Side-chain replacements in a minibinder for a Nocardia GAF domain-containing protein

Target: MHSDPPGRAGVSPVSAAGVAALLRALPGSPMAGVTAHGSTVLEIVAATTHRARMVEEAQLLHPDSPAREAAATGVPIVITDLADSSRWPGCGAELRLWGVQAVQCQPLSDDDGAVVGVLSIYTPAANVLTEELADALHPVCRCATDLLQIRRRNPPRLRRE

Starting binder, 72 residues: MEKEEIKKLFEEAVEEIEKFPGPESEKKLYLKILRESVGSLKSDEEIIEYLEFFLAYVKLRTRQYLAEKEEQ

The site on the Nocardia protein was mostly helical, with nonpolar M54, A58, L60, L61, L97 and W98 alongside charged R53, E57 and E94, and loops supplying L42, H62 and P63. The binder met it with its second and third helices. All structures and outcomes were computed, not measured. Each trial modified the incumbent, the best design up to that point, and was judged against it. Replacements and the side chains said to make contacts are the binder's; the partners they touch are the target's.

Trial 1 was K32->L + F54->Y. K32 had formed a salt bridge with target E94, and F54 had rested on L61. There was reason to expect that the pair made binding much weaker. No reliable pose emerged. Losing the charge pair or adding a hydroxyl beside a leucine could each have been responsible.

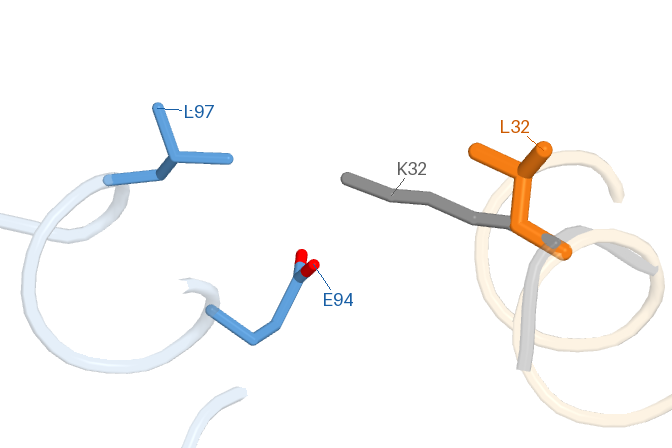
K32->L near target E94 and L97, overlaid on the incumbent's pose, with the old side chain gray, the new one orange and target residues blue. Each close-up shows one of several predicted models, with close polar atoms joined by dashes; the text goes by what most predictions agree on, which may be fewer bonds.

Trial 2 was K32->R, at the same salt bridge to target E94. The predicted binding call was a large gain, and the variant became the incumbent. R32 kept the bridge and also lay against L97, while binder L29 reached W98 and binder E36 reached G90. Arginine's longer reach and flat guanidinium group probably let it serve both an acid and a nonpolar neighbor.

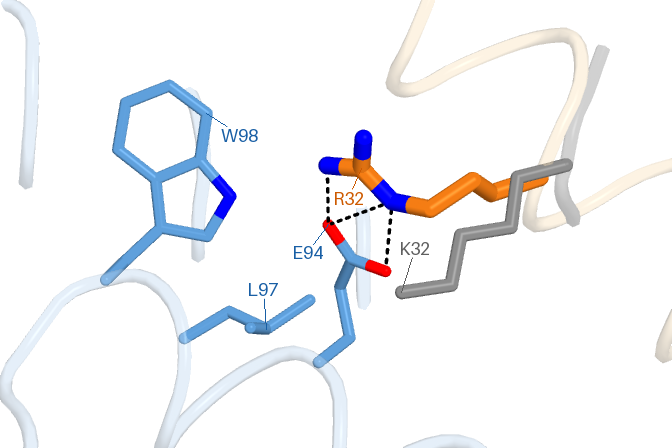
K32->R with target E94, L97 and W98.

Trial 3 was Y50->H + F53->V + R61->W. Y50 had hydrogen-bonded to the backbone of target L61 and covered P63. F53 had touched L42, L60 and L61, and R61 had paired with E57 while lying against the like-charged R53. With these replacements, predicted binding weakened sharply. The binder moved, putting H50 on L22, V53 on S12 and V14, and W61 on P139. Removing so much of the third helix's chemistry at once probably cost it the original site.

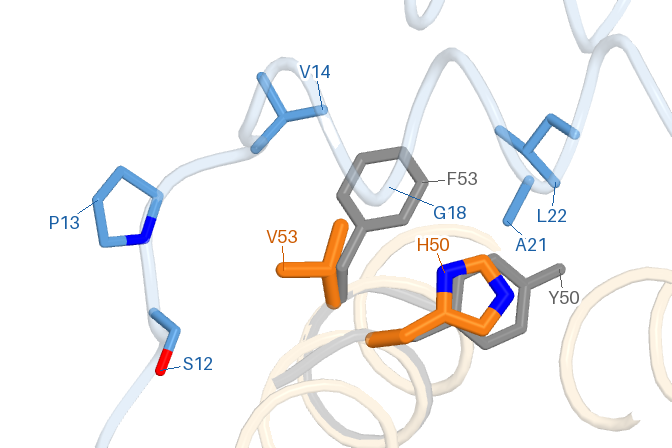
F53->V and Y50->H near target S12, P13, V14, G18, A21 and L22, with the incumbent overlaid on the variant's pose.

Trial 4 was E26->T + R32->H + R63->D. E26 had touched target M54, R32 had engaged E94 and L97, and R63 had only grazed R159. The modelled effect on binding was a reduction. T26 and D63 found no lasting partner, and H32 merely brushed E94. Histidine is short and mostly uncharged, so the lost salt bridge was a plausible cause, though not an isolated one.

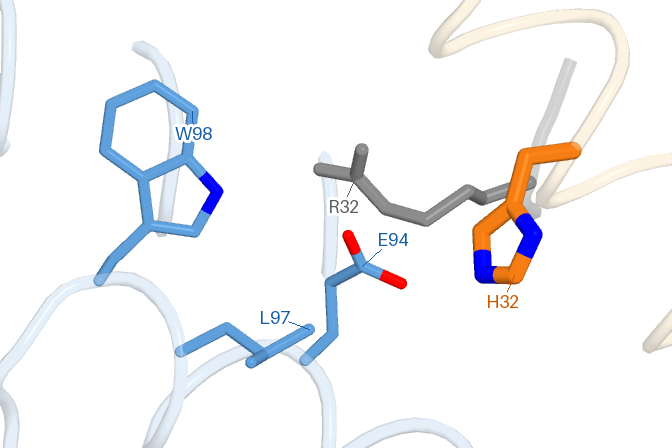
R32->H with target E94, L97 and W98.

Trial 5 was I33->M + F53->L + R63->K. I33 had nestled among target A58, L61 and H62, F53 had covered L42, L60 and L61, and R63 had been marginal. The predicted consequence was greatly weakened binding. In a different pose, M33 met L22, A25 and C143, L53 met V14 and I150, and K63 had no stable contact. Reshaping both nonpolar contacts around L61 may have loosened the original fit.

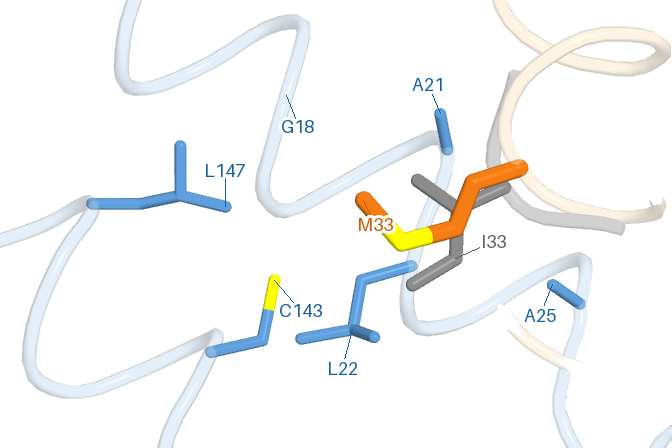
I33->M near target G18, A21, L22, A25, C143 and L147, with the incumbent overlaid on the variant's pose.

Trial 6 was R32->K + I33->L + Y50->R. The old residues had held target E94 and L97, the hollow by A58, L61 and H62, and the L61 backbone and P63, respectively. Here the replacements lowered predicted binding greatly, leaving no trustworthy pose. Lysine undid the gain of trial 2, but it had supported a pose in the starting design, so the changes at 33 or 50 probably contributed too.

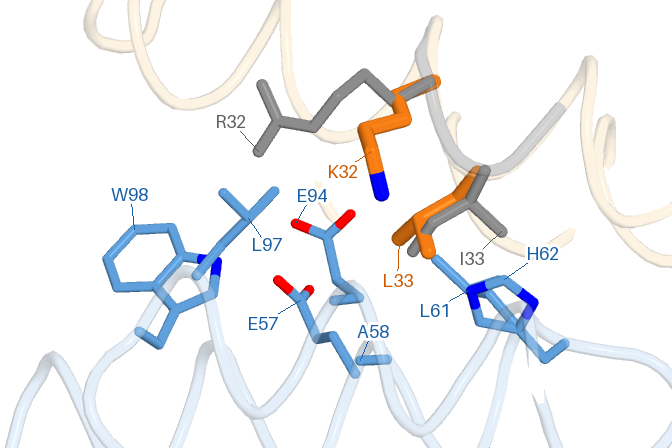
I33->L and R32->K near target E57, A58, L61, H62, E94, L97 and W98, overlaid on the incumbent's pose.

Trial 7 was R32->F + I33->S + E36->L. R32 had bridged to target E94, I33 had touched A58, L61 and H62, and E36 had lain against H62 and G90. Binding was expected to be weaker. F32 still touched E94 and L97, S33 touched L61 and hydrogen-bonded to E94, and L36 kept the old partners. The new hydrogen bond apparently did not repay the lost charge pair and nonpolar bulk.

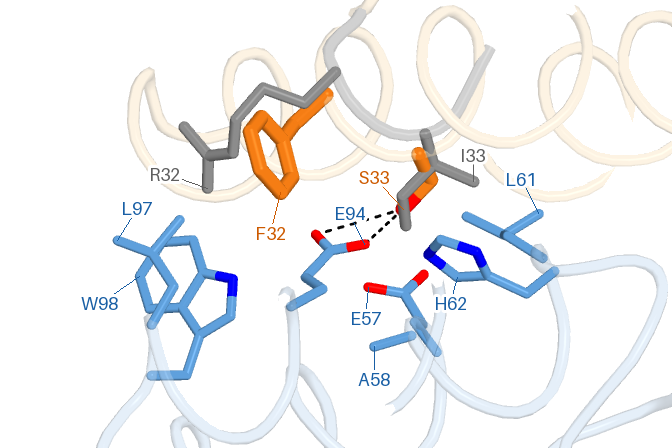
I33->S and R32->F with target E57, A58, L61, H62, E94, L97 and W98.

Trial 8 was Y65->E, at a third-helix position with no persistent target contact. The computed binding call was a loss. E65 made no lasting contact either, so the contacts did not explain the result.

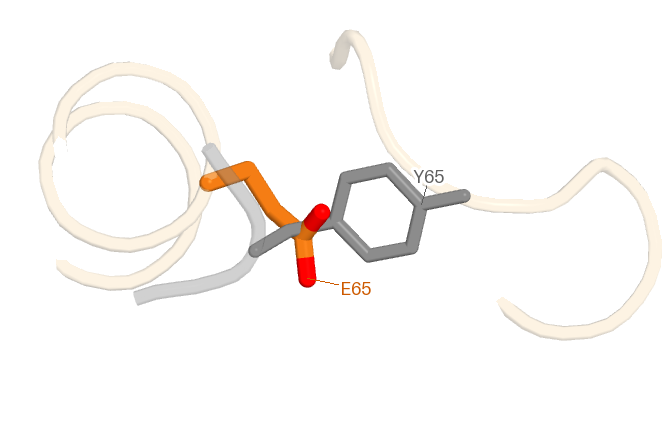
Y65->E, with no target residue near enough to draw.

Trial 9 was Y30->F + E36->V + L60->A. Y30 had hydrogen-bonded to target E57 and rested on E57 and L61. E36 had touched H62 and G90, and L60 had skimmed L158. With this set, modelled binding weakened severely, and the binder could not be placed with confidence. Phenylalanine lacks the hydroxyl that bonded to E57, and valine suits helices poorly; either might have mattered.

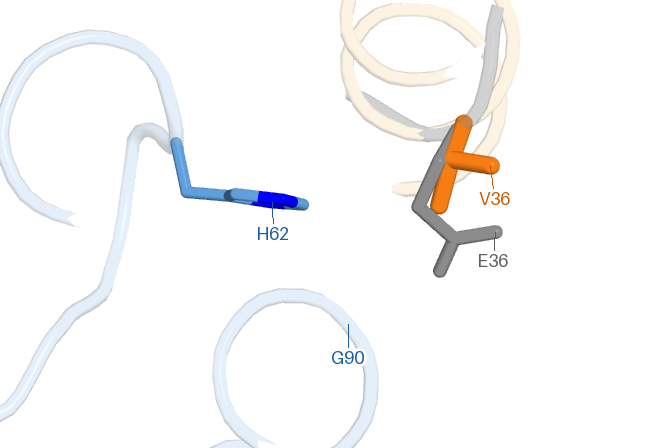
E36->V near target H62 and G90, overlaid on the incumbent's pose.

Trial 10 was Q64->E + Y65->E. Q64 had lightly touched target E43 and R53, while Y65 had no regular partner. The predicted effect on binding was a large reduction. The binder shifted to a pose in which E64 paired with R142 and E65 remained free. Y65->E had been unfavorable alone, and a second adjacent acid may have compounded the problem.

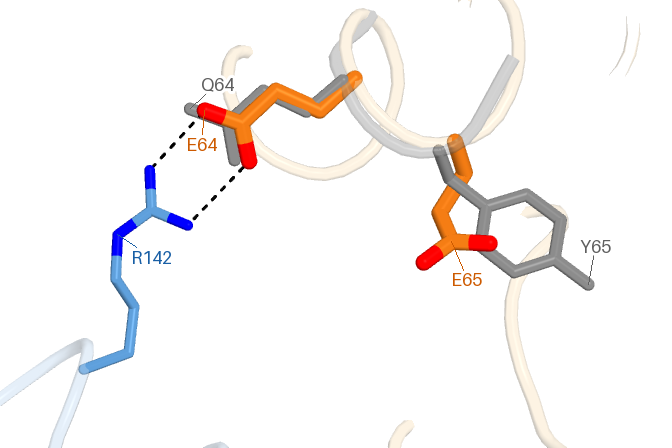
Q64->E and Y65->E with target R142, the incumbent overlaid on the variant's pose.

Trial 11 was S40->M. The serine had just reached target P63. The expected consequence was much weaker binding, and no dependable pose was found. As this was the only replacement, the position may simply have lacked room for a long side chain beside the target's loop.

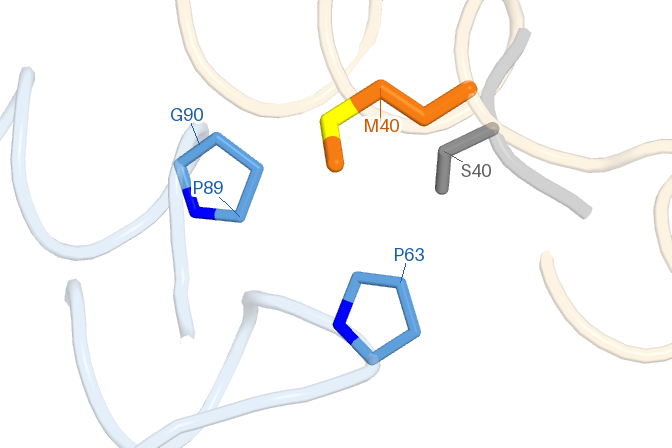
S40->M with target P63, P89 and G90.

Trial 12 was S25->E + E26->S + Y57->F. S25 had lacked a steady partner and E26 had touched target M54. Y57 had hydrogen-bonded to E57 and lain on E57, L60 and L61. Here the replacements raised predicted binding, and all were carried forward. E25 reached M54 and W98, S26 grazed M54, and F57 stayed on E57 and L61. Binder R32 left L97, and binder E36 left G90 and sat near the like-charged E94. The added reach at 25 may have helped, as may removing the acid at 26, which had been close to target E57 in the starting design. The hydroxyl at 57 was dispensable in this combination.

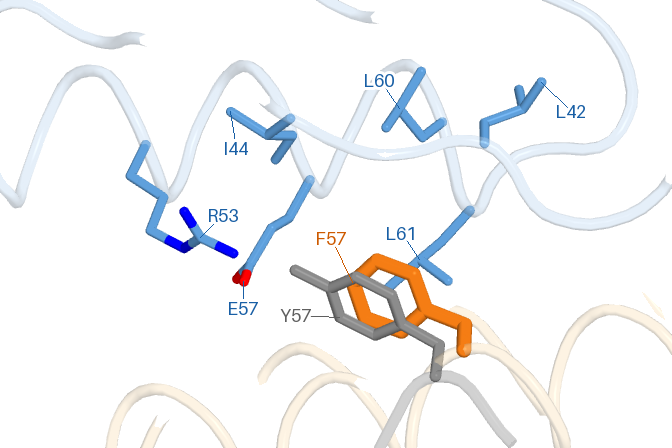
Y57->F with target L42, I44, R53, E57, L60 and L61.

Trial 13 was E36->S + Q64->E + E70->A. E36 had been near target E94, Q64 had hydrogen-bonded to E43 and R53 in the new incumbent, and E70 had been off the interface. There was reason to expect binding neither stronger nor weaker, and the incumbent stayed. S36 skimmed H62 and A70 remained free. E64 formed a salt bridge with R53 but sat close to E43, so attraction and repulsion may have cancelled.

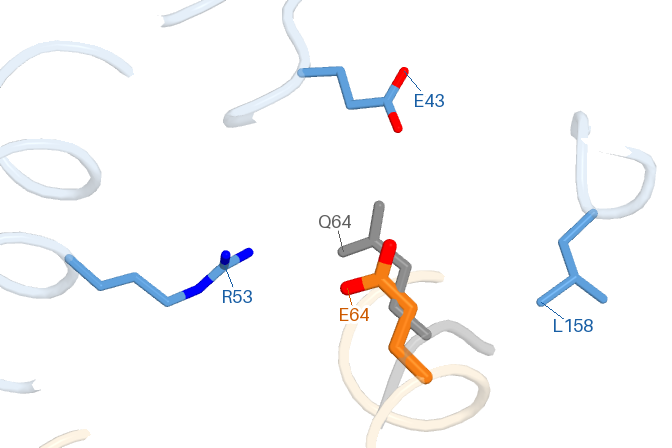
Q64->E with target E43, R53 and L158.

Trial 14 was E25->K + I33->V + F57->L. E25 had touched target M54 and W98, I33 had touched A58, L61 and H62, and F57 had covered E57 and L61. The predicted binding call was a large loss. K25 only grazed M54, V33 touched L61, H62 and E94 but missed A58, and L57 traded E57 for L60. Binder F53 also came off L61. Smaller side chains probably filled the central patch less well, although the charge reversal could have contributed.

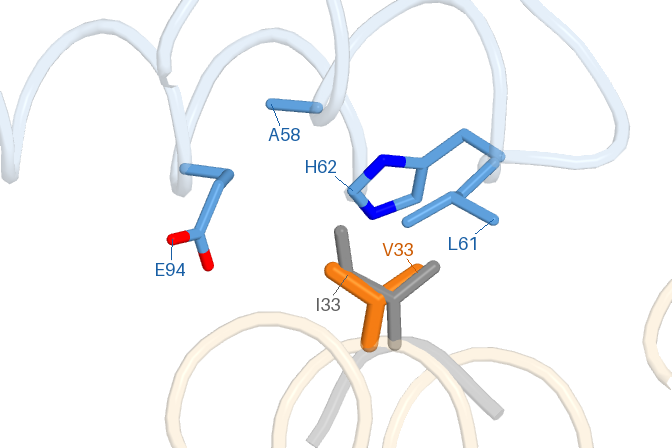
I33->V with target A58, L61, H62 and E94.

Trial 15 was Y50->M + F53->M. Y50 had held the target's L61 backbone and P63, and F53 had spanned L42, L60 and L61. With both methionines, computed binding weakened greatly. M50 made no sustained contact, and M53 retained only L61. Methionine cannot supply the tyrosine's hydroxyl or its flat face against proline, which was a likely part of the cost.

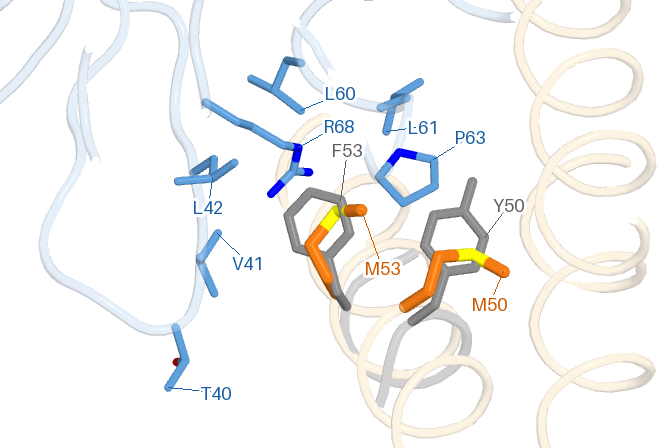
F53->M and Y50->M with target T40, V41, L42, L60, L61, P63 and R68.

Trial 16 was Y50->V + R61->K. Y50 had made its backbone hydrogen bond to target L61, and R61 had bridged to E57 and leaned on R53. The modelled effect on binding was a large reduction. V50 still touched P63 but lost the hydrogen bond. K61 kept the salt bridge and stayed near R53's charge without resting against it. The missing backbone bond was a suspect shared with trial 15, though the lysine could not be cleared.

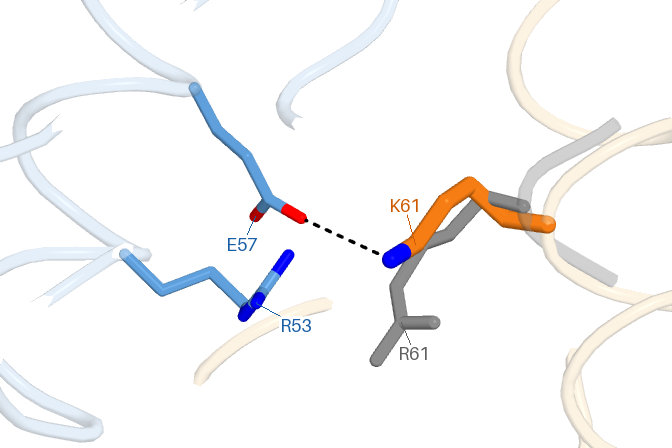
R61->K with target R53 and E57.

Trial 17 was L29->M + F53->L + Q64->E. L29 had touched target M54 and E94, F53 had covered L42, L60 and L61, and Q64 had bonded to E43 and R53. The predicted consequence was roughly preserved binding, so nothing was kept. M29 extended to E57 and W98, whereas L53 left the leucines and only brushed R68. E64 again sat between R53 and E43, and also touched L158. Gains at 29 may have offset losses at 53, but the phenylalanine was evidently not indispensable.

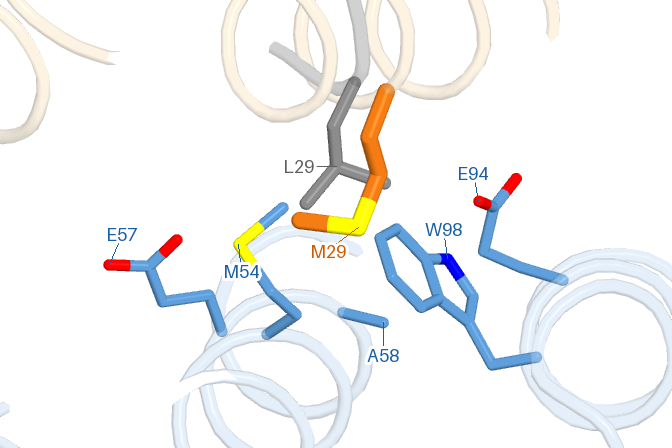
L29->M with target M54, E57, A58, E94 and W98.

Trial 18 was E11->K + L29->M. E11, on the first helix, had no steady target contact, and L29 had rested on M54 and E94. Here the pair raised predicted binding and was retained. K11 stayed off the target, while M29 kept both partners and added W98. Binder R32 regained L97 and E36 was no longer close to E94, although E25 lost M54 and Q64 lost its bond to E43. Methionine's flexible reach toward the tryptophan was the more visible explanation, but an effect of the charge change at 11 was not excluded.

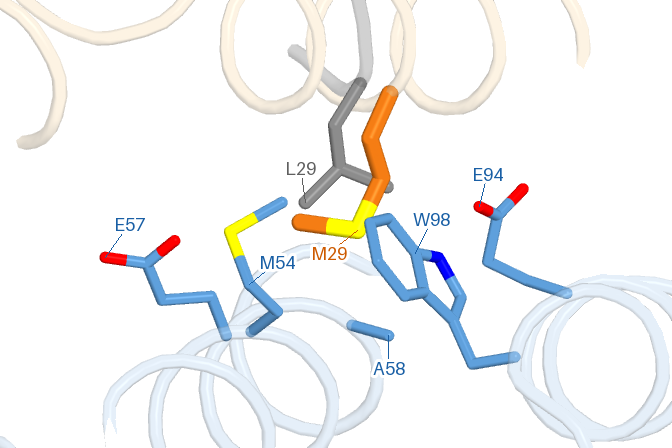
L29->M with target M54, E57, A58, E94 and W98.

The design from trial 18 was the best overall, with a confidently modelled interface and predicted binding far stronger than the start's. It carried E11->K + S25->E + E26->S + L29->M + K32->R + Y57->F.

Final binder: MEKEEIKKLFKEAVEEIEKFPGPEESKKMYLRILRESVGSLKSDEEIIEYLEFFLAFVKLRTRQYLAEKEEQ

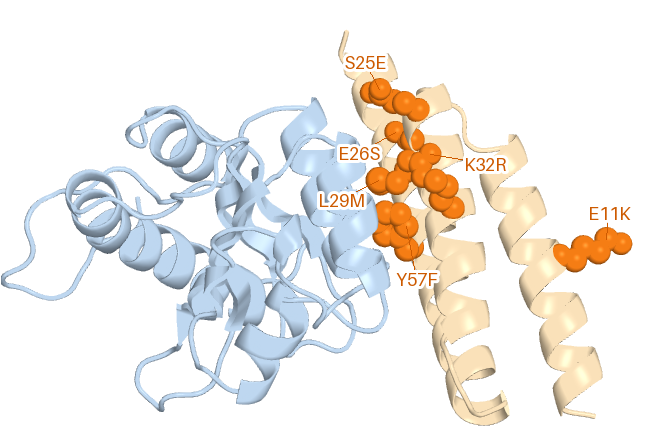
The whole final complex, with the target pale blue, the binder pale orange and side chains that differ from the start as orange spheres.

The predictions favored a binder that surrounded target L61 with bulky side chains: Y30, I33, F53, F54 and F57. Among these, 57 did not need a hydroxyl, and 53 tolerated leucine in one combination. They also favored tyrosine at binder 50, bonding to the L61 backbone and covering P63. Every variant that replaced Y50 or I33 fared worse, though always with other replacements present.

Around that core, the best-supported preference was arginine at binder 32, pairing with target E94 and reaching L97. The favored design also met target E57 with the Y30 hydroxyl and the charge of R61. On the M54 and W98 side it used methionine at 29, glutamate at 25 and serine at 26, the glutamate also hydrogen-bonding to target H50; none of these was tested alone.

The predictions argued against a long side chain at binder 40 and glutamate at 65, each unfavorable by itself. They also discouraged combinations that removed the positive charge at 32, lost the hydroxyl at 30 or 50, or shrank several core side chains together. An acid at 64, between target R53 and E43, brought no evident benefit.